# Reshaping a minibinder against a MarR family regulator

The target is a MarR family winged helix-turn-helix transcriptional regulator from Gryllotalpicola, and the sequence used here may be a single domain of it. Its binding site is mostly helical, with stretches of loop that expose backbone groups, and it mixes hydrophobic patches with charges of both signs.

Target sequence: MSASIDFFNELVRAEILVYNGVDARMKAEHGVTVGTIEILSLIDSTEHARVDDIVRALDLRVGTASKIIDRYASAGWVERLPNPDDRRSSWIVLTDAGAKVLAEGRPAFEASVRDLVSGLSHSELRTLRTLLVKLAASIEAGQPS

Starting minibinder, 67 residues: SKAEIHQNFMDRLRKAYHKGLSTGDKEEAAKAMKEALEDYKSKVDPGDPIFQQNEDEFFILLDELEQ

The binder meets this site with two helices. Helix 1 lies along the target from Phe8 to Asn20. Helix 3 runs from the target's Lys27 and the loop at Gly31 to Thr33, past Arg71 and Ile68, to another target loop at Asp59 to Arg61.

Each mutant carries one swap made in the best design so far, called the incumbent, and is judged against it. All structures and effects on binding are a prediction model's estimates, presumably reasonable but not measured.

## The charged patch at the target's Asp23 and Lys27

Should the swap of methionine 10 to glutamate be adopted in helix 1, the target is predicted to be held more weakly. The binder's Met10 only grazes the target's Asn20, Asp23 and Lys27. Glutamate rests against Lys27 and forms a salt bridge with it, but also brings a negative charge close to Asp23. That repulsion, or the cost of drawing a carboxylate out of water, may outweigh the new attraction. The starting design remains the incumbent.

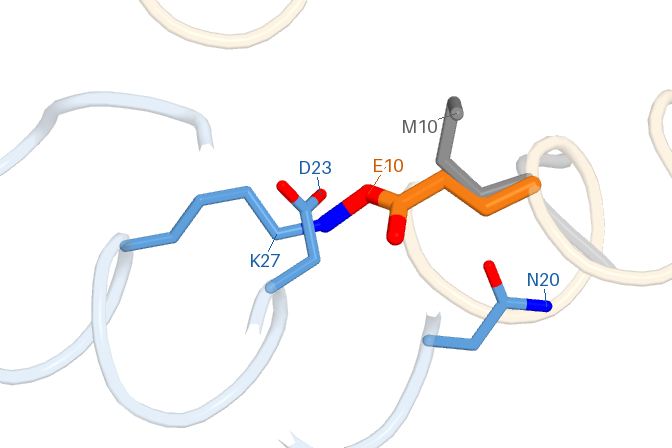
Methionine 10 to glutamate, with the old side chain in gray, the new one in orange and the target's Asn20, Asp23 and Lys27 in blue. Only one of the repeated predictions is pictured each time, with dashes for its possible hydrogen bonds; the text goes by what most predictions agree on, which may be fewer bonds.

Try asparagine 54 to aspartate in helix 3, and modelled binding rises sharply. Asparagine brushes the target's Asp23, Lys27 and Thr33, whereas aspartate forms a salt bridge with Lys27 despite lying near Asp23. Elsewhere, the binder's Gln7 settles against the target's Ala24, and the binder's Asp11 loses its hydrogen bond to the target's Asn20.

A likely reason for the gain is that aspartate adds a charge pair with almost no change of shape. Glutamate at binder position 10 meets the same charged neighbors with the opposite result, so placement presumably matters as much as charge. This mutant becomes the incumbent, and Asp54 is carried forward.

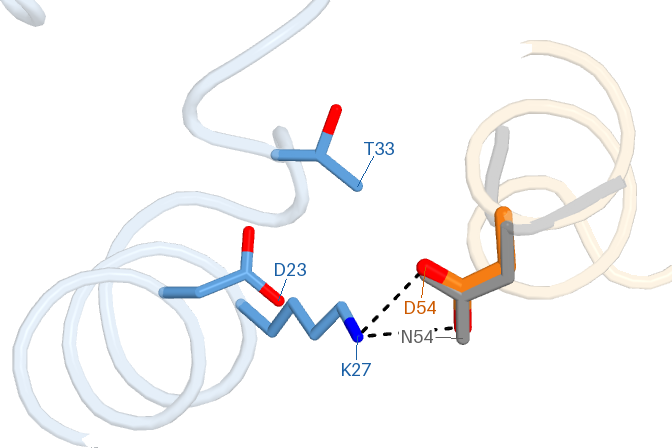
Asparagine 54 to aspartate, beside the target's Asp23, Lys27 and Thr33.

## The two ends of the binder

For this binder, changing glutamate 64 to arginine, late in helix 3, is predicted to help binding. Glutamate has only glancing contact with the target's Leu58 and Asp59, while arginine makes a hydrogen bond to the backbone of Leu58. Arginine can donate to a backbone carbonyl, which a charged glutamate cannot, and removing an acid near Asp59 may also help. The new incumbent carries both Asp54 and Arg64.

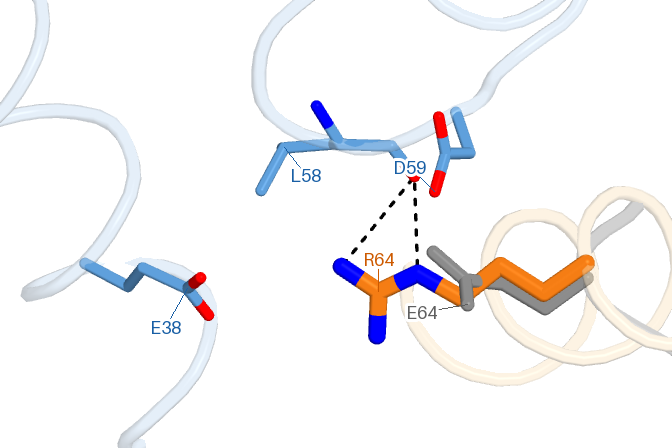
Glutamate 64 to arginine, with the target's Glu38, Leu58 and Asp59.

Computed binding strength for the alanine 3 to proline mutant seems level with the incumbent's. Neither residue has a lasting contact with the target. Proline often disrupts a helix, but it is usually tolerated in the first turn, which may be why helix 1 accepts it here. The binder keeps Ala3.

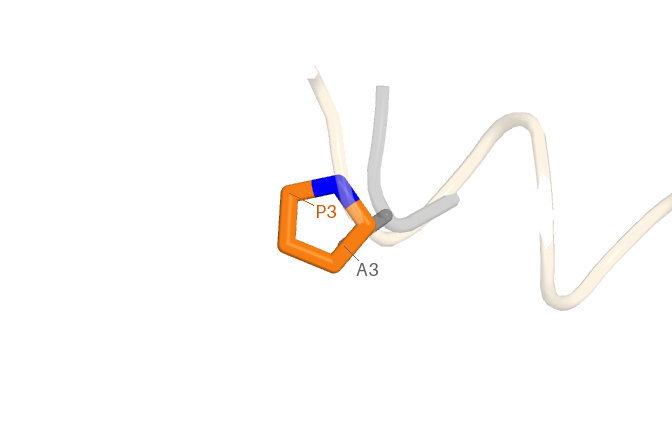
Alanine 3 to proline, with no target residue near enough to be drawn.

## Helix 1 opposite the target's Glu15

Think of arginine 14 to glutamate as a neutral swap for predicted binding. Arginine forms a salt bridge with the target's Glu15 and leans on its Tyr19. Glutamate gives up both, sits near the like charge of Glu15 and touches the target's Ile16. The binder's Met10 also trades its packing against the target's Asn20 for a backbone hydrogen bond. Tolerance of a full charge reversal suggests that this salt bridge contributes little overall. The swap is not kept.

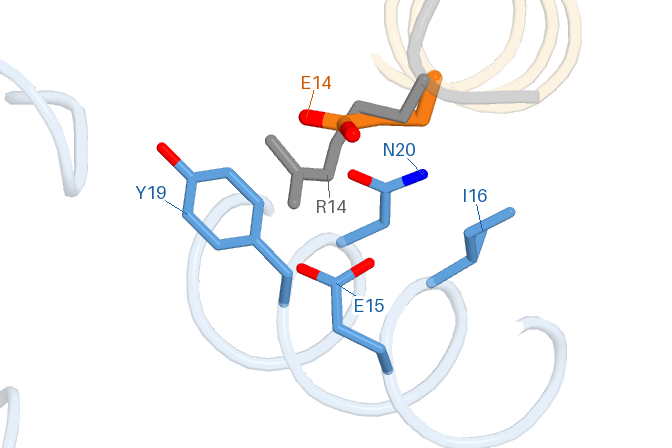
Arginine 14 to glutamate, facing the target's Glu15, Ile16, Tyr19 and Asn20.

The predicted verdict on arginine 14 to tyrosine is a neutral change. The salt bridge to the target's Glu15 goes, and the ring lies against the target's Ile16 and Tyr19, while the binder's Met10 makes the same trade as before. Hydrophobic packing could be replacing the charge pair, but a simpler reading of both mutants is that this position is permissive. Arg14 stays.

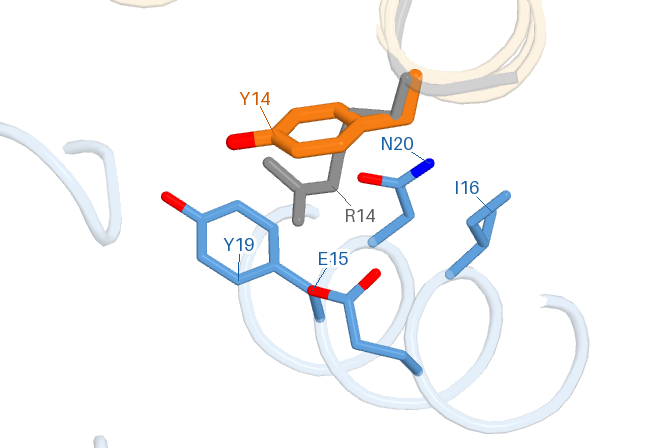
Arginine 14 to tyrosine, with the target's Glu15, Ile16, Tyr19 and Asn20.

## Helix 3 and the target's loops

Should glutamate 66 to lysine be adopted, the target is expected to be held about equally tightly. The binder's Glu66 forms a salt bridge with the target's Arg61 in the starting design, but in the incumbent it hardly reaches that residue. Lysine is similarly marginal, so the sign of the charge probably matters little. The incumbent stands.

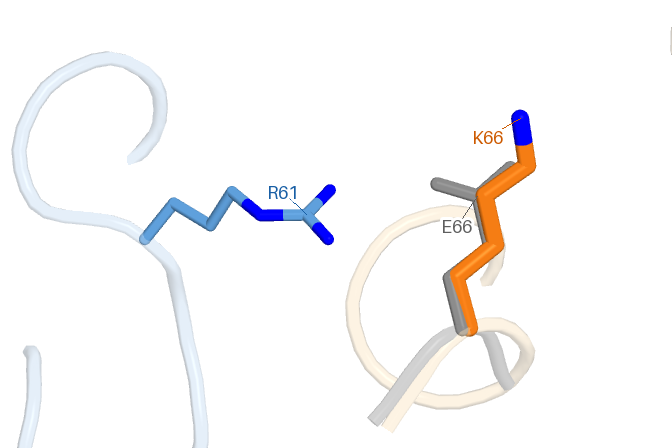
Glutamate 66 to lysine, near the target's Arg61.

Try glutamine 53 to tryptophan, and binding drops steeply in the model. Glutamine hydrogen-bonds to the backbone of the target's Gly31 and Thr33 and to its Thr36, while nestling against its Val32, Thr33 and Trp77. Tryptophan spreads over the target's Thr33, Arg71, Tyr72, Ala75 and Trp77 but makes none of those hydrogen bonds. A new one appears between the binder's Glu57 and the target's Tyr19. Broad aromatic packing apparently cannot replace an amide that satisfies the loop's polar groups, and Gln53 is retained.

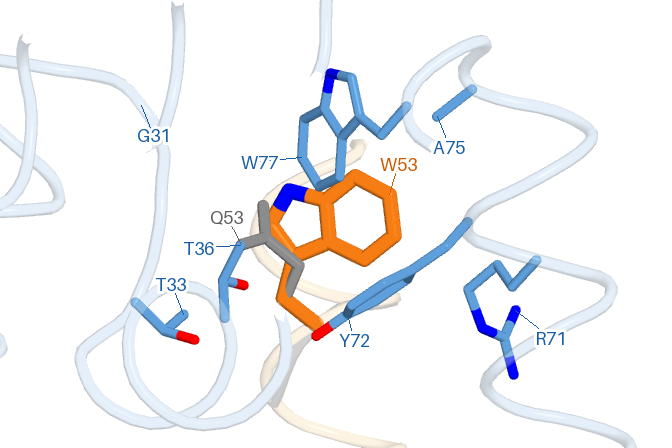
Glutamine 53 to tryptophan, among the target's Gly31, Thr33, Thr36, Arg71, Tyr72, Ala75 and Trp77.

## Around the target's Lys27 and Ile16

In this binder, aspartate 54 to leucine is predicted to hinder binding. Leucine touches the target's Lys27 and Thr33 but cannot form the salt bridge. Helix 1 adjusts as well: the binder's Met10 moves from the target's Asn20 to Tyr19, and the binder's Asp11 and Arg14 gain hydrogen bonds to that asparagine. These additions seem not to repay the lost charge pair, so Asp54 remains.

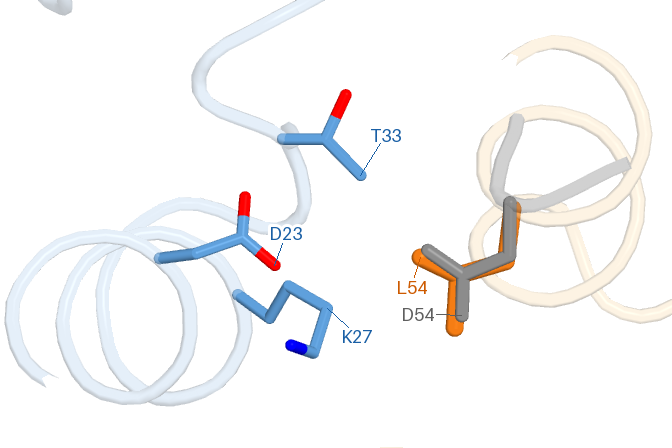
Aspartate 54 to leucine, beside the target's Asp23, Lys27 and Thr33.

Modelled binding strength for the aspartate 54 to tyrosine mutant is far lower than the incumbent's. Tyrosine hydrogen-bonds to the target's Asp23 and presses on Asp23, Lys27 and Thr33. The binder's His6, Met10 and Ile50 pick up contacts with the target's Lys27, Tyr19 and Val32, respectively, with Met10 leaving the target's Asn20. The interface looks busier, yet the salt bridge is gone, and the ring may be too bulky for a place that suits aspartate. The mutant is set aside.

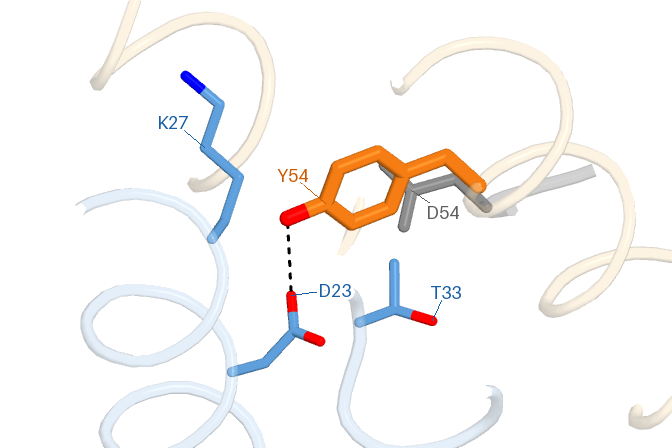
Aspartate 54 to tyrosine, with the target's Asp23, Lys27 and Thr33.

Regard isoleucine 50 to valine, early in helix 3, as neutral for computed binding. Both side chains rest on the target's Lys27 and Gly31, so the smaller branched residue appears to cover what matters. The binder's Met10 loses its packing on the target's Asn20 here too, which suggests that this contact is easily spared. Ile50 stays in the incumbent.

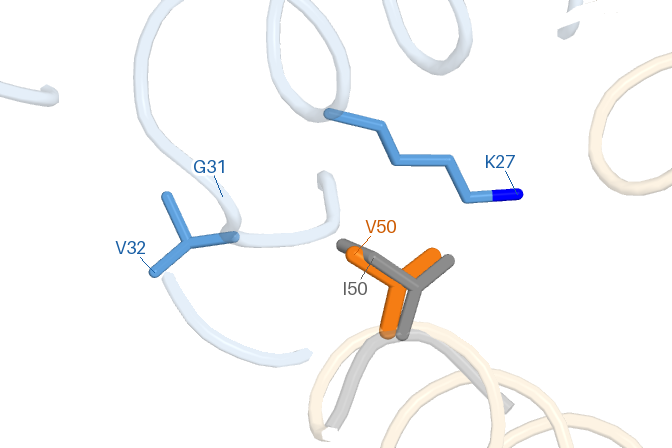
Isoleucine 50 to valine, near the target's Lys27, Gly31 and Val32.

For lysine 15 to arginine in helix 1, the prediction amounts to a neutral change. Lysine skims the target's Ile16, and arginine lies more fully against it. The target's Asn20 gains a hydrogen bond from the binder's Arg14 and loses its packing with the binder's Met10. With the charge conserved, these adjustments may be minor or may cancel. The swap is not adopted.

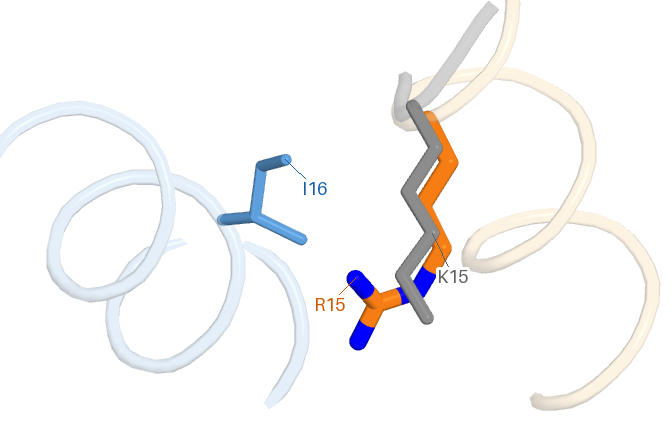
Lysine 15 to arginine, next to the target's Ile16.

## Beside the target's Thr33

Should glutamine 53 to arginine be adopted, the model expects a weaker hold on the target. Arginine lies against the target's Thr33, Tyr72 and Trp77, but forfeits the hydrogen bonds to Gly31, Thr33 and Thr36 and places a positive charge near the target's Arg71. Elsewhere, the binder's Gln52 gains a backbone hydrogen bond with Arg71, and its Phe59 meets the target's Lys67 and Ile68. Those gains may be why the loss is smaller than with tryptophan. The incumbent keeps its glutamine.

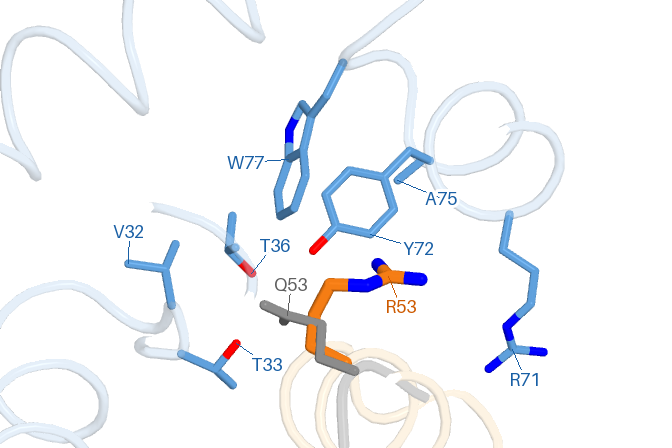
Glutamine 53 to arginine, among the target's Thr33, Thr36, Arg71, Tyr72 and Trp77.

Try aspartate 54 to proline, and predicted binding falls a long way. Proline touches the target's Thr33 and offers Lys27 no salt bridge. The binder's His6 now reaches the target's Asp23 and Lys27, and the binder's Ile50 makes a backbone hydrogen bond with that lysine. Besides lacking the charge, proline has no backbone amide hydrogen and may distort helix 3 right beside the binder's Gln53. Asp54 is kept.

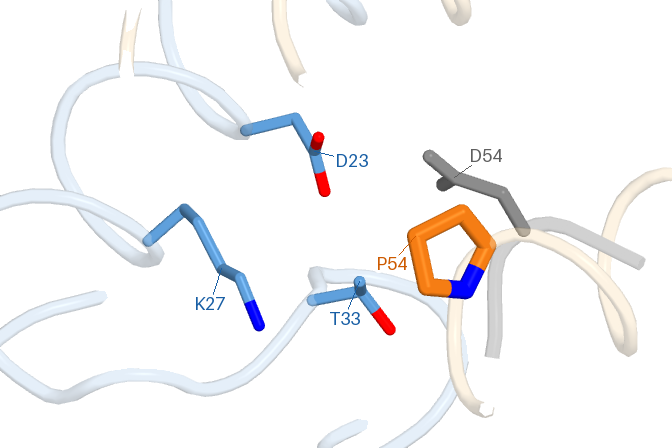
Aspartate 54 to proline, beside the target's Asp23, Lys27 and Thr33.

## Helix 2 and the tip of helix 3

For this binder, glutamate 28 to alanine is computed to be binding-neutral. The position lies in helix 2, where neither side chain keeps in touch with the target. The binder's Glu57 gains a hydrogen bond to the target's Tyr19, and the binder's Met10 slips off the target's Asn20, with no evident net effect. The incumbent is unchanged.

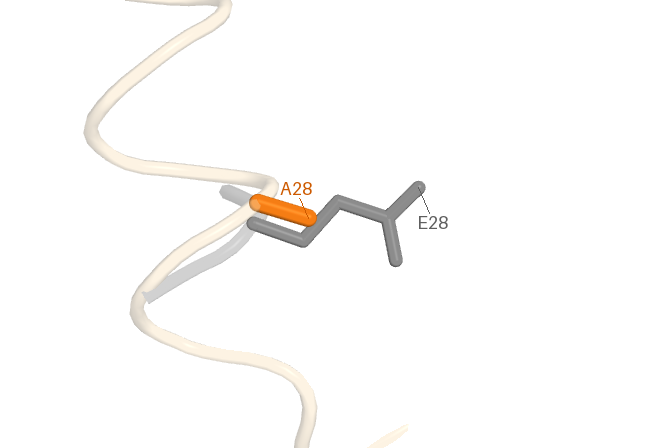
Glutamate 28 to alanine, with no target residue close enough to show.

Predicted binding strength for the glutamate 66 to methionine mutant seems on a par with the incumbent's. Glutamate's faint contact with the target's Arg61 disappears, and methionine finds no regular partner. The binder's Asp63 also loses its salt bridge to Arg61, a hint that this charge pair is dispensable while Asp63 keeps its other contacts. Glu66 remains.

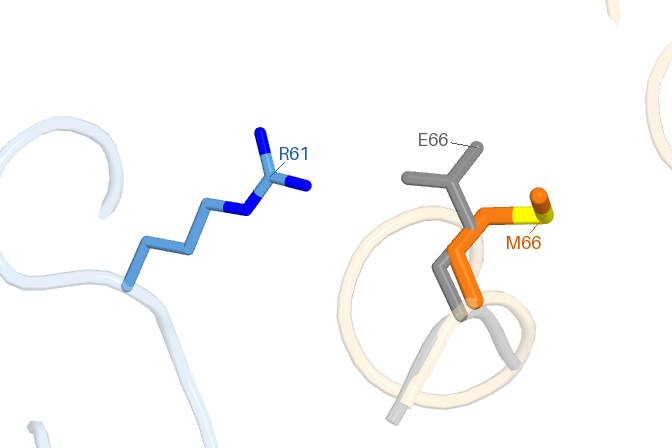
Glutamate 66 to methionine, near the target's Arg61.

## The target's Thr36 pocket and Glu15 face

Think of glutamine 53 to isoleucine as a large downgrade to predicted binding. Isoleucine still touches the target's Thr33 and Trp77, but its hydrocarbon side chain cannot hydrogen-bond to the loop backbone or Thr36. New contacts from the binder's Glu57 to the target's Tyr19, and from the binder's Phe59 to the target's Lys67, do not rescue it. The missing polar network is again the likely cause, and the swap is dropped.

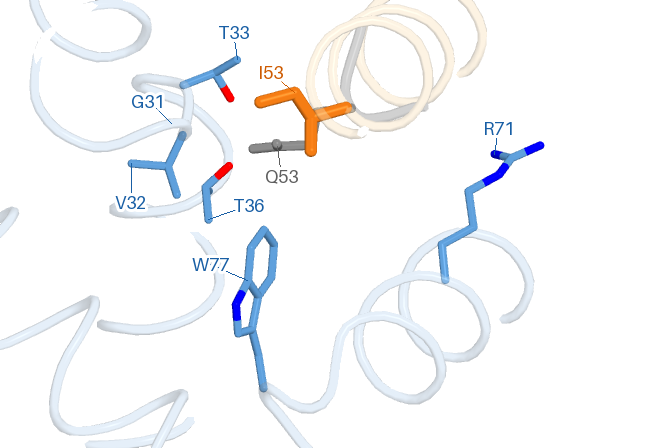
Glutamine 53 to isoleucine, with the target's Gly31, Val32, Thr33, Thr36, Arg71 and Trp77.

The computed verdict on glutamine 53 to asparagine is a major setback. Asparagine offers the same amide on a side chain one carbon shorter. It hydrogen-bonds to the target's Thr36 and Arg71 and touches its Thr33 and Trp77, but loses the bonds to the Gly31 and Thr33 backbone and the contact with Val32. Every replacement tried here shares those losses, which suggests that the amide must reach all the way to the loop. Gln53 stays.

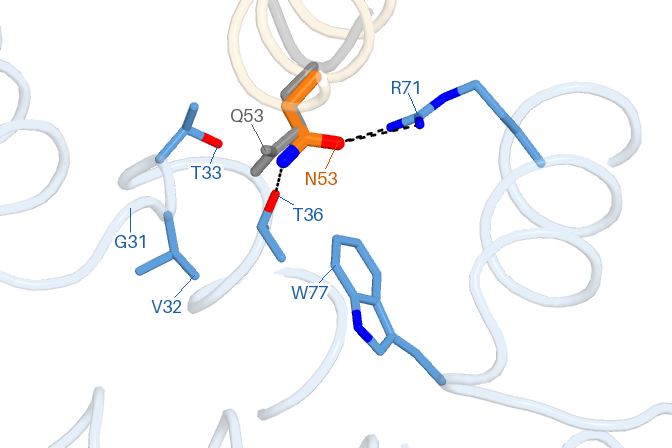
Glutamine 53 to asparagine, with the target's Gly31, Val32, Thr33, Thr36, Arg71 and Trp77.

Should arginine 14 to glutamine be adopted in helix 1, the target is predicted to be held about as tightly as before. Glutamine rests on the target's Ile16, in place of arginine's salt bridge to Glu15 and contact with Tyr19. Positive, negative, aromatic and neutral polar side chains thus fare alike, so this position appears to demand no particular chemistry. The incumbent keeps Arg14.

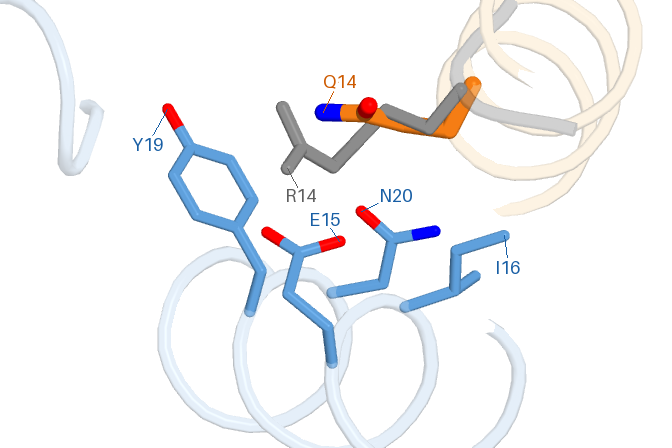
Arginine 14 to glutamine, facing the target's Glu15, Ile16, Tyr19 and Asn20.

## The interface as a whole

The best design combines asparagine 54 to aspartate with glutamate 64 to arginine. It is predicted to bind far better than the starting design, and its interface is modelled with confidence.

Final sequence: SKAEIHQNFMDRLRKAYHKGLSTGDKEEAAKAMKEALEDYKSKVDPGDPIFQQDEDEFFILLDRLEQ

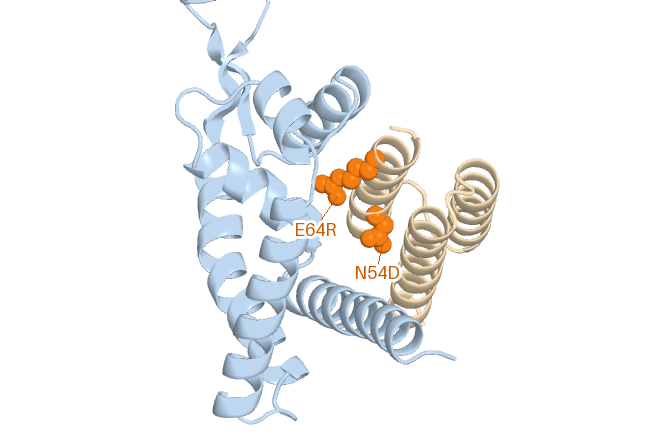
The whole final complex, with the target in pale blue, the binder in pale orange and the binder's Asp54 and Arg64 side chains as orange spheres.

The predictions favor precisely placed polar side chains on helix 3. Binder position 53 is best served by glutamine, whose amide reaches the backbone of the target's Gly31 and Thr33. Position 54 favors a compact acid paired with the target's Lys27, and position 64 favors arginine donating to the backbone of the target's Leu58.

Around these, the binder's Asp56 pairs with the target's Arg71, its Ile60 covers the target's Leu60 and Ile68, and its Asp63 and Gln67 engage the target's loop from Asp59 to Arg61. On helix 1, His18 meets the target's Val12, Glu15 and Ile16, and Ser22 meets the target's Phe8. These binder residues are never swapped, so their importance is inferred from the modelled structure alone. Binder positions 3, 14, 15, 28, 50 and 66 tolerate the swaps tried without gaining from them.

The predictions argue against shortening the binder's Gln53 or making it hydrophobic, aromatic or positive. They also disfavor leucine and especially tyrosine or proline at position 54, and glutamate at position 10. At this site, they favor keeping the loop hydrogen bonds and the salt bridge from binder Asp54 to target Lys27 over trading either for more packing.